The target was UPF0122 protein CVV04_02905 from Firmicutes bacterium HGW-Firmicutes-9.

Target sequence: MDRLVELGQLMDWYGAFLTERQRSLVRQYAYEDCSLGEIAEREGISRQAVRDAILTAETELKNMESKLNLIETNEKLRVLIEQLDNTQLNEAQKDLLRQIRELVSEEEDGV

Starting nanobody (VHH), numbered sequentially along the chain: EVQLVESGGGVVQPGGSLRLSCVASRITVSRYPMAWYRQTPGNQRDWLATIFKSGSTLYADSVKGRFTVSRDNAKNTVYLQMNSLRPEDTALYYCRDRYSGYWGQGTLVTVSS

Co-folded model of the target and the binder:
């Protein structure tokens, strides 16, 4: 559970840098909650091959975060934005903060 | 199921120190931002400090320089070292995993002369 939540977050931020094959396997595992056996059956490969591919992808995703730090930077920004919102702001400052919040909170999708 | 157990609260005089502990189970404290909050009766919870996965930290202005958040990954525990305590620090103190939304039961800190 803990690992799957982390993997899903890594996928949200860095999944575009994985191969299409890696993304498909990790999506099934982390987003669709499929077992390794279910994925192996769907993909026509061994359970061990699925496990190895997902582990490789997870390692690559963690390496991207270690180098780019986008997830942690976004988390720090969200904490600071919350605290700034709790201060007395004039209307111009409120508008700037609203615009900043929109840039930082893009994982809450709009149409 | 995730459980967070705070401890280390008590009664202390102004200027004193306390160290709070938050022992986590079924969640790994090094994998998520872990934060401390406090709450007085009738008020919203106030954010105090966050320790991030990398070990970096952020603090609320009201406690910066007086409180230090840290963790011991081997014990799966987060700490809040509170120094130079003031009467306004009297509150129920909570730790929290910012992603899973779990709250501990809290530990009471009373600062009075």
């Amino acid at each position: 559970m803990d690992r799957l939540v982390e993997l899903g977050q890594l996928m949200d931020w860095y999944g575009a840098f994985l191969t299409e094959r890696q993304r498909s396997l990790v999506r099934q595992y982390a987003y669709e909650d499929c077992s390794l056996g279910e994925i192996a059956e769907r993909e026509g490969i061994s359970r061990q091959a699925v496990r190895d591919a997902i582990l490789t992808a997870e390692t690559e995703l963690k390496n991207m975060e270690s180098k780019l730090n986008l997830i942690e930077t976004n988390e720090k920004l969200r904490v600071l934005i919350e605290q700034l919102d709790n201060t007395q702001l004039n209307e111009a400052q409120k508008d700037l903060l609203r615009q900043i919040r929109e840039l930082v909170s893009e994982e809450e999708d709009g149409v | 199921e995730v459980q967070l157990v705070e401890s280390g609260g008590g009664v202390v005089q102004p200027g004193g120190s306390l160290r709070l502990s938050c022992v986590a189970s079924r969640i790994t404290v090094s994998r998520y931002p872990m934060a401390w909050y406090r709450q007085t009766p009738g008020n919203q919870r106030d954010w105090l400090a966050t320790i991030f996965k990398s070990g970096s930290t952020l603090y609320a202005d009201s406690v910066k320089g007086r409180f230090t958040v840290s963790r011991d990954n081997a014990k799966n525990t987060v700490y809040l070292q509170m120094n130079s305590l003031r009467p306004e620090d009297t509150a129920l103190y909570y730790c929290r995993d910012r992603y899973s939304g779990y709250w501990g039961q809290g530990t009471l800190v009373t600062v009075s002369s």

All structures and binding effects described here were computed by a prediction model, and none was measured experimentally.

Round 1 applied Y32W/S54Q to the starting nanobody, the initial working design, and predicted affinity fell sharply. In CDR1, Y32 had rested against target D2 and hydrogen-bonded to its backbone, while S54 in CDR2 had bonded to target E72 through both backbone and side chain. Both replacements added bulk, but the variant could not be placed reliably, so its new contacts were unknown.

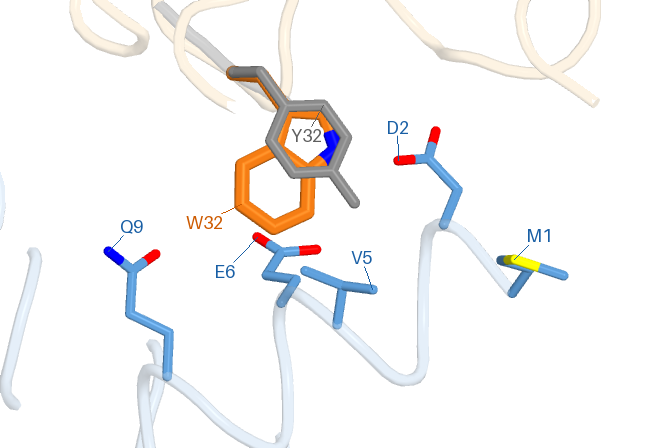
Y32W overlaid on the earlier pose near target D2, V5 and E6, with the old side chain gray, the new one orange and target residues blue. In every panel, a dashed line is a polar contact in that particular model; the text goes by what most predictions agree on, which may be fewer bonds.

Round 2, F52Y/R98Y, gave a large predicted loss. The CDR2 ring of F52 had lain across target helix residues E72, E75 and K76, and R98 in CDR3 had formed a salt bridge with target E82. No dependable complex emerged to show whether the added hydroxyl at 52 or the bulky, neutral ring at 98 mattered more.

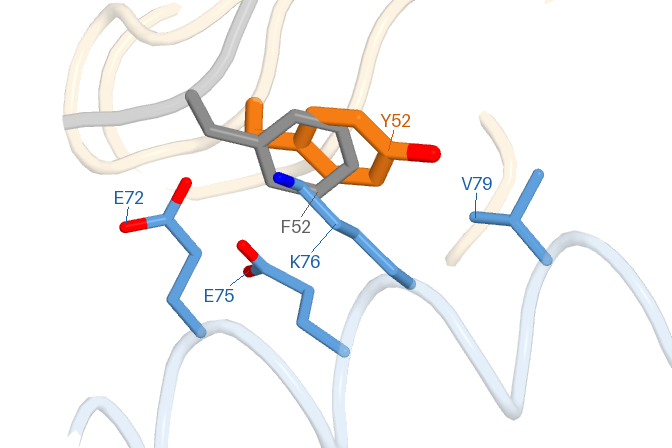
F52Y beside target E72, E75, K76 and V79.

With F52I/Y99D in round 3, predicted affinity dropped steeply. In CDR3, Y99 had hydrogen-bonded to target Q9 and E75 while leaning on E75. The new binding geometry was uncertain, but aspartate plausibly lacked the reach for those bonds and brought negative charge toward a glutamate. Isoleucine also removed the flat aromatic face at binder position 52.

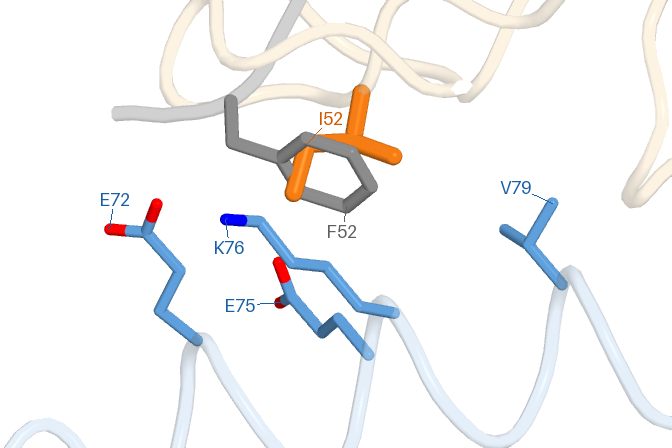
F52I with target E72, E75, K76 and V79.

Round 4 combined Y32G/S56W/L58E, for a large predicted loss. In CDR2, S56 had hydrogen-bonded to target E72 and K76, and L58 had covered target K76, V79 and L80. A carboxylate probably suited that largely nonpolar patch poorly, although three simultaneous changes and an unresolved pose left the cause open.

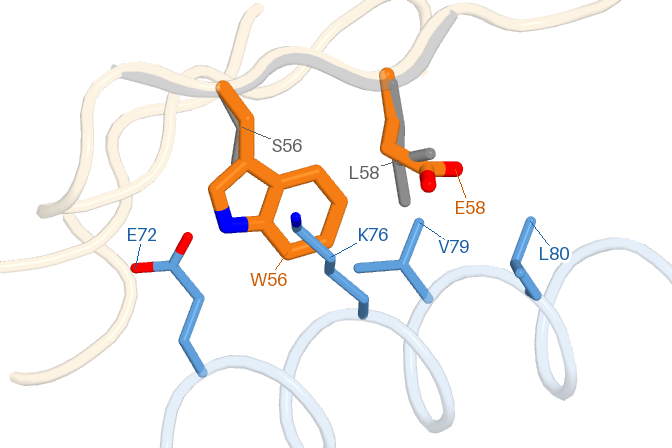
L58E and S56W overlaid on the earlier pose, with target E72, K76, V79 and L80.

In round 5, F52T/Y99M lowered predicted affinity greatly. Threonine offered much less surface than phenylalanine to the target helix, and methionine had no hydroxyl for target Q9 and E75. Either could explain why no convincing arrangement was found.

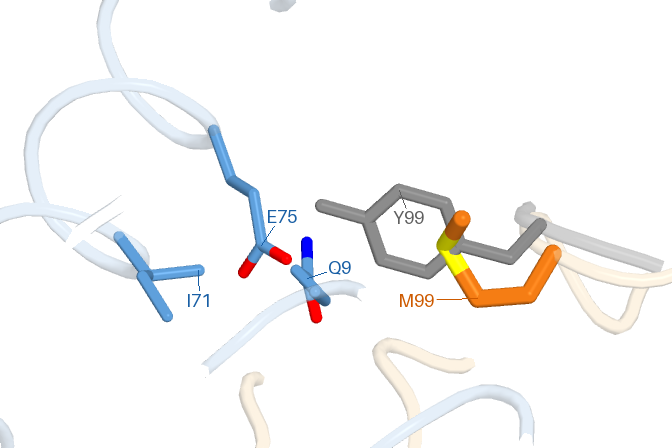
Y99M superimposed on the earlier pose near target Q9, I71 and E75.

Round 6 tried F52L/S56Q, and the predicted loss was again large. Leucine kept binder position 52 hydrophobic but changed its shape, while glutamine lengthened the polar side chain that had reached target E72 and K76. The pose was unreliable, suggesting that similar chemistry without similar geometry was insufficient at one or both sites.

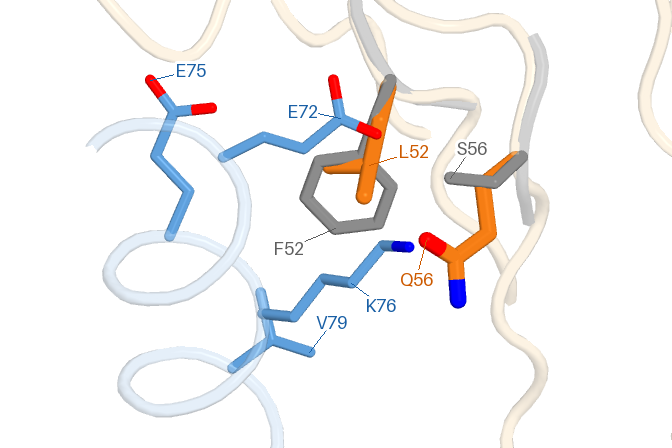
F52L and S56Q on the earlier pose, beside target E72, E75, K76 and V79.

T28V/K53T/Y99N, in round 7, sent predicted affinity far below that of the working design. In CDR1, T28 had hydrogen-bonded to target D2 through backbone and side chain, and K53 in CDR2 had paired with the charge of target E6. The replacements removed a hydroxyl, a positive charge and the ring at binder position 99 together, leaving no trustworthy structure to interpret.

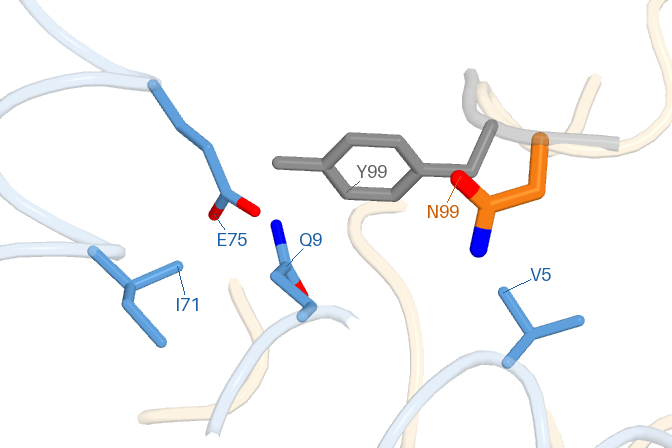
Y99N laid over the earlier pose, with target V5, Q9, I71 and E75.

Round 8 introduced I27H/T28K/F52Q and produced a heavy predicted loss. I27 in CDR1 had only grazed target D2, so the likelier causes seemed to be disturbed bonding from binder position 28 or a polar amide in place of the F52 ring. The variant's placement was too doubtful to tell.

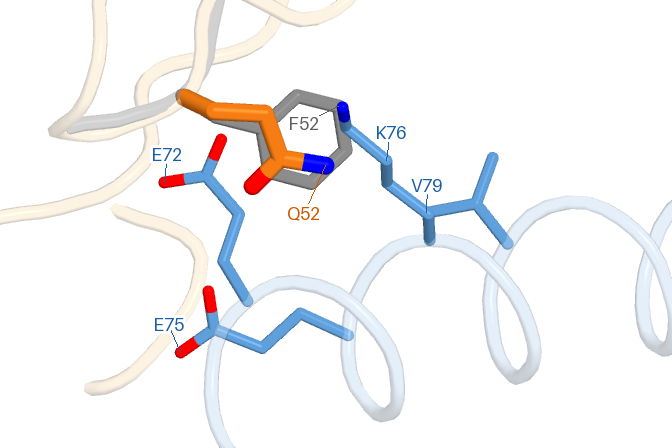
F52Q on the earlier pose, facing target E72, E75, K76 and V79.

For R31Q/F52H in round 9, predicted affinity fell a long way. R31 in CDR1 had made a salt bridge with target E6, which neutral glutamine could not reproduce. Histidine retained a ring at binder position 52, though a smaller and more polar one. No clear binding mode remained.

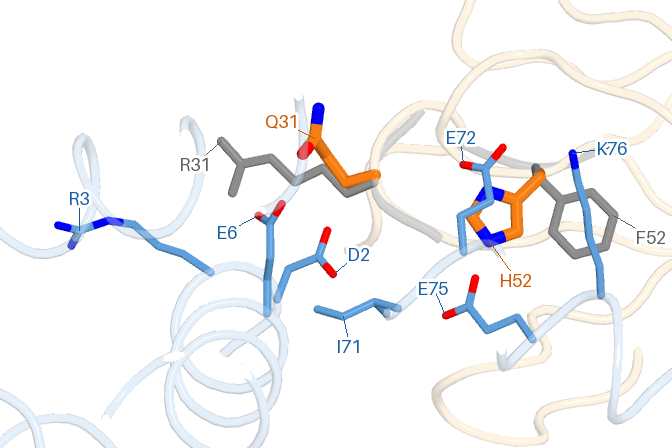
F52H and R31Q overlaid on the earlier pose, among target residues including R3, E6, E72 and E75.

Round 10 tested T28D/Y32N/Y99R, with a large predicted loss. Two binder residues that had bonded to target D2 changed along with Y99, and the complex was poorly defined. Arginine might have been expected to pair with target E75, but complementary charge did not rescue this combination.

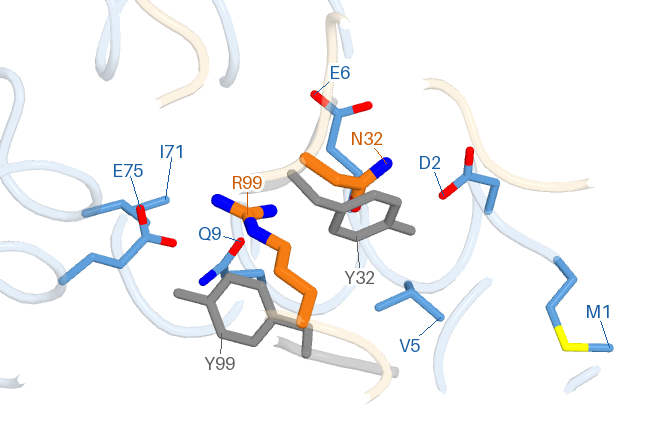
Y99R and Y32N set onto the earlier pose near target D2, E6, Q9 and E75.

In round 11, P33N/L58I caused a steep fall in predicted affinity. P33 in CDR1 had sat against target E75. Asparagine may have loosened a loop that proline restrained, or isoleucine's branching near the backbone may have fitted target K76, V79 and L80 less well. Without a credible pose, both remained conjectures.

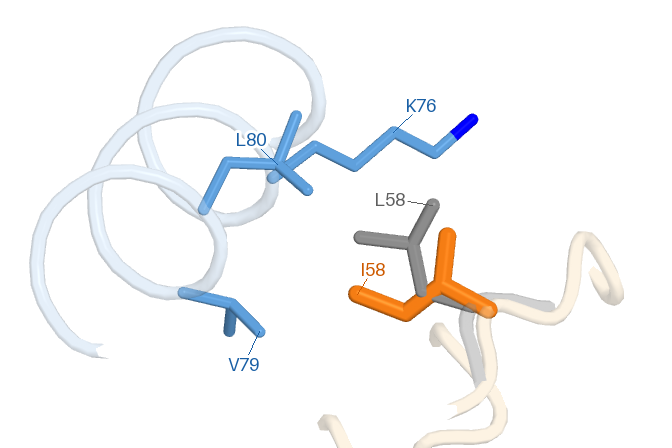
L58I superimposed on the earlier pose, with target K76, V79 and L80.

Round 12, I27F/Y32K, also brought a large predicted loss. Both original residues had been near target D2, and lysine could in principle have paired with that aspartate. The variant had no settled position on the target, and the old contacts did not explain the result.

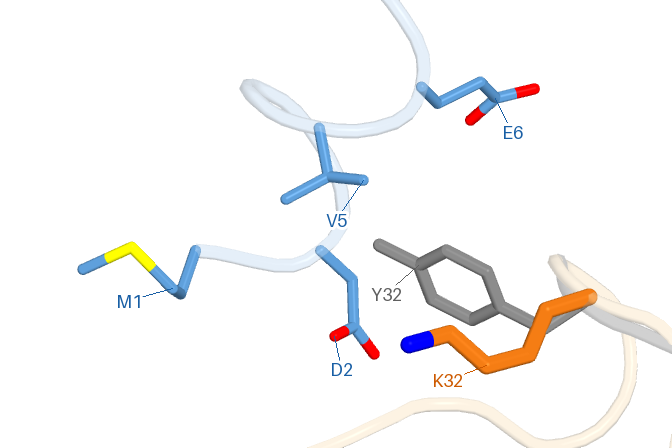
Y32K near target M1, D2, V5 and E6.

Under Y32F/S56Q/Y99D in round 13, predicted affinity fell sharply, and the starting sequence remained the working design. Phenylalanine lacked the hydroxyl for bonding to target D2, and glutamine changed the reach toward target E72 and K76. New contacts could not be assigned, but a second loss involving Y99D added to the suspicion against an acid facing target E75.

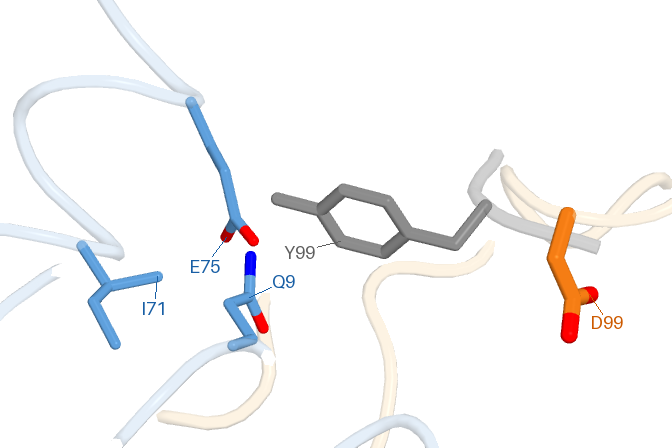
Y99D on the earlier pose, beside target Q9, I71 and E75.

Round 14 made L58W/R98Q/G101S, and predicted affinity rose. W58 covered target K76, V79 and L80 as leucine had, presumably with more surface. Q98 gave up the salt bridge to target E82, instead hydrogen-bonding to the backbone of target E75 and lying against E75 and R78. Position 101 in CDR3 had no persistent contact before or after.

Elsewhere, binder framework residue Y37 gained packing and a hydrogen bond with target E82, binder R31 met target R3, and binder S56 lost its bonds to target E72 and K76. No single replacement could be credited, and all three entered the working design.

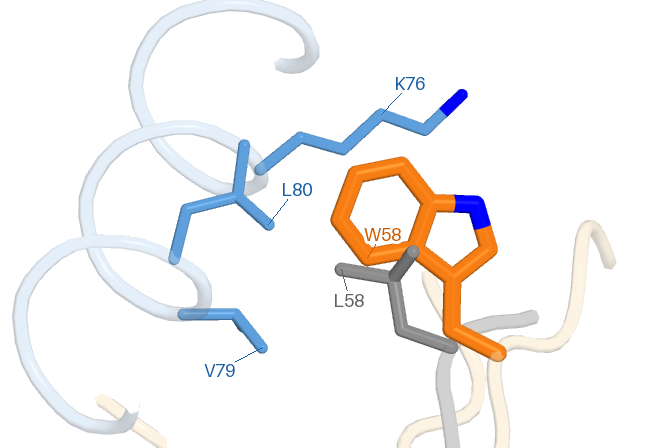
L58W with target K76, V79 and L80.

Round 15 added Y32E/Q98N/Y99S to that design, at a large predicted loss. Binder Y32, which by then only rested on target D2, became a glutamate with no lasting contact, and S99 kept none of the tyrosine's interactions with target Q9 and E75. N98 lay against target V79 and E82 instead of E75 and R78.

The nanobody shifted, bringing its P33 and T50 onto target V79 and its K53 onto target M1, while its T28 lost target D2 and its R31 lost target R3. Shortening both CDR3 side chains may have released an anchor around target E75. The replacements were discarded.

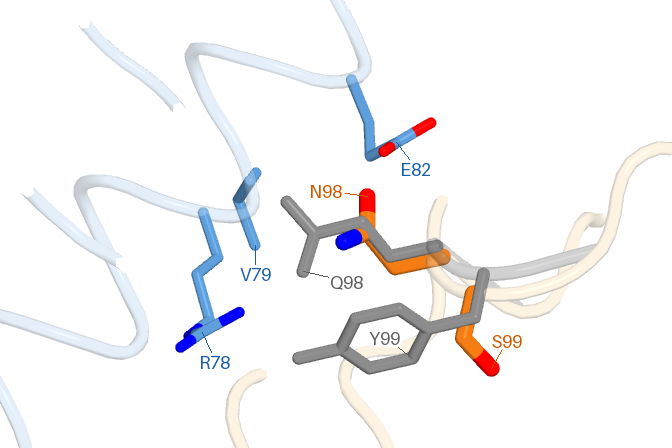
Q98N and Y99S near target R78, V79 and E82, with the old binder laid onto the new pose.

Round 16 applied T28D/Y32T to the round 14 design and yielded a large predicted gain. T28 had hydrogen-bonded to target D2 and Y32 had leaned on it, whereas D28 and T32 merely brushed target M1. Binder R31 and Y99 both gained packing against M1, perhaps because the target's N-terminus had more room, although other small residues at binder position 32 had accompanied losses.

Binder R96, however, lost a salt bridge with target E82, and binder R31 came near the like charge of target K62, so the contacts did not readily explain the size of the gain. Both replacements were kept. T28D had also appeared in round 10, a reminder that a losing combination does not condemn each member.

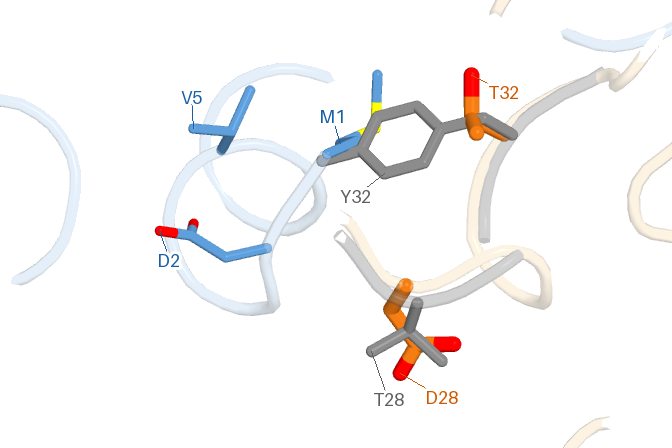
Y32T and T28D beside target M1, D2 and V5.

The best design overall carried T28D/Y32T/L58W/R98Q/G101S, with a confidently modelled interface and predicted affinity far above the start.

Final sequence: EVQLVESGGGVVQPGGSLRLSCVASRIDVSRTPMAWYRQTPGNQRDWLATIFKSGSTWYADSVKGRFTVSRDNAKNTVYLQMNSLRPEDTALYYCRDQYSSYWGQGTLVTVSS

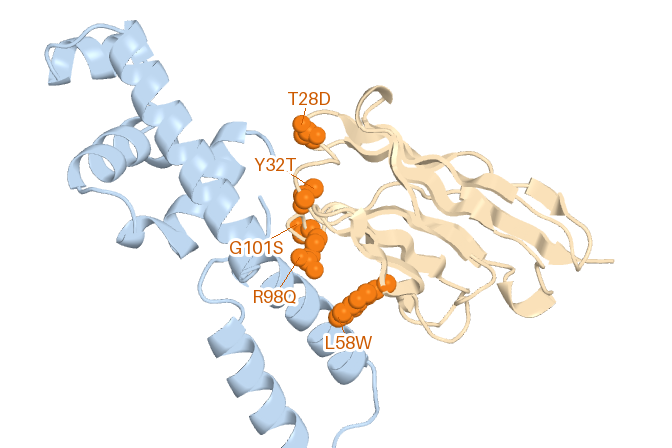
The whole final complex, with the target pale blue, the binder pale orange and side chains differing from the start as orange spheres.

Taken together, the predictions favored a binder that laid aromatic side chains along the target helix from E72 to Q83. Binder F52 covered target E72, E75, K76 and V79, binder W58 covered target K76, V79 and L80, and framework W47 met target V79 and Q83. Around target E75, they favored proline at binder position 33, glutamine at 98 to reach the backbone, and tyrosine at 99 to link E75 with target Q9. Polar support came from binder S54 to target E72, binder Y37 to target E82, and the positive charge of binder R31 to target E6. Near the target's N-terminus, aspartate at binder position 28 with threonine at 32 was preferred to the original pair, whose bonds to target D2 proved dispensable.

The predictions argued against replacing binder F52 or Y99, even with a similar residue at 52, and against acids at binder positions 58 and 99. Every such variant showed a large predicted loss, but each also carried other replacements, so these cautions remained inferences from combinations.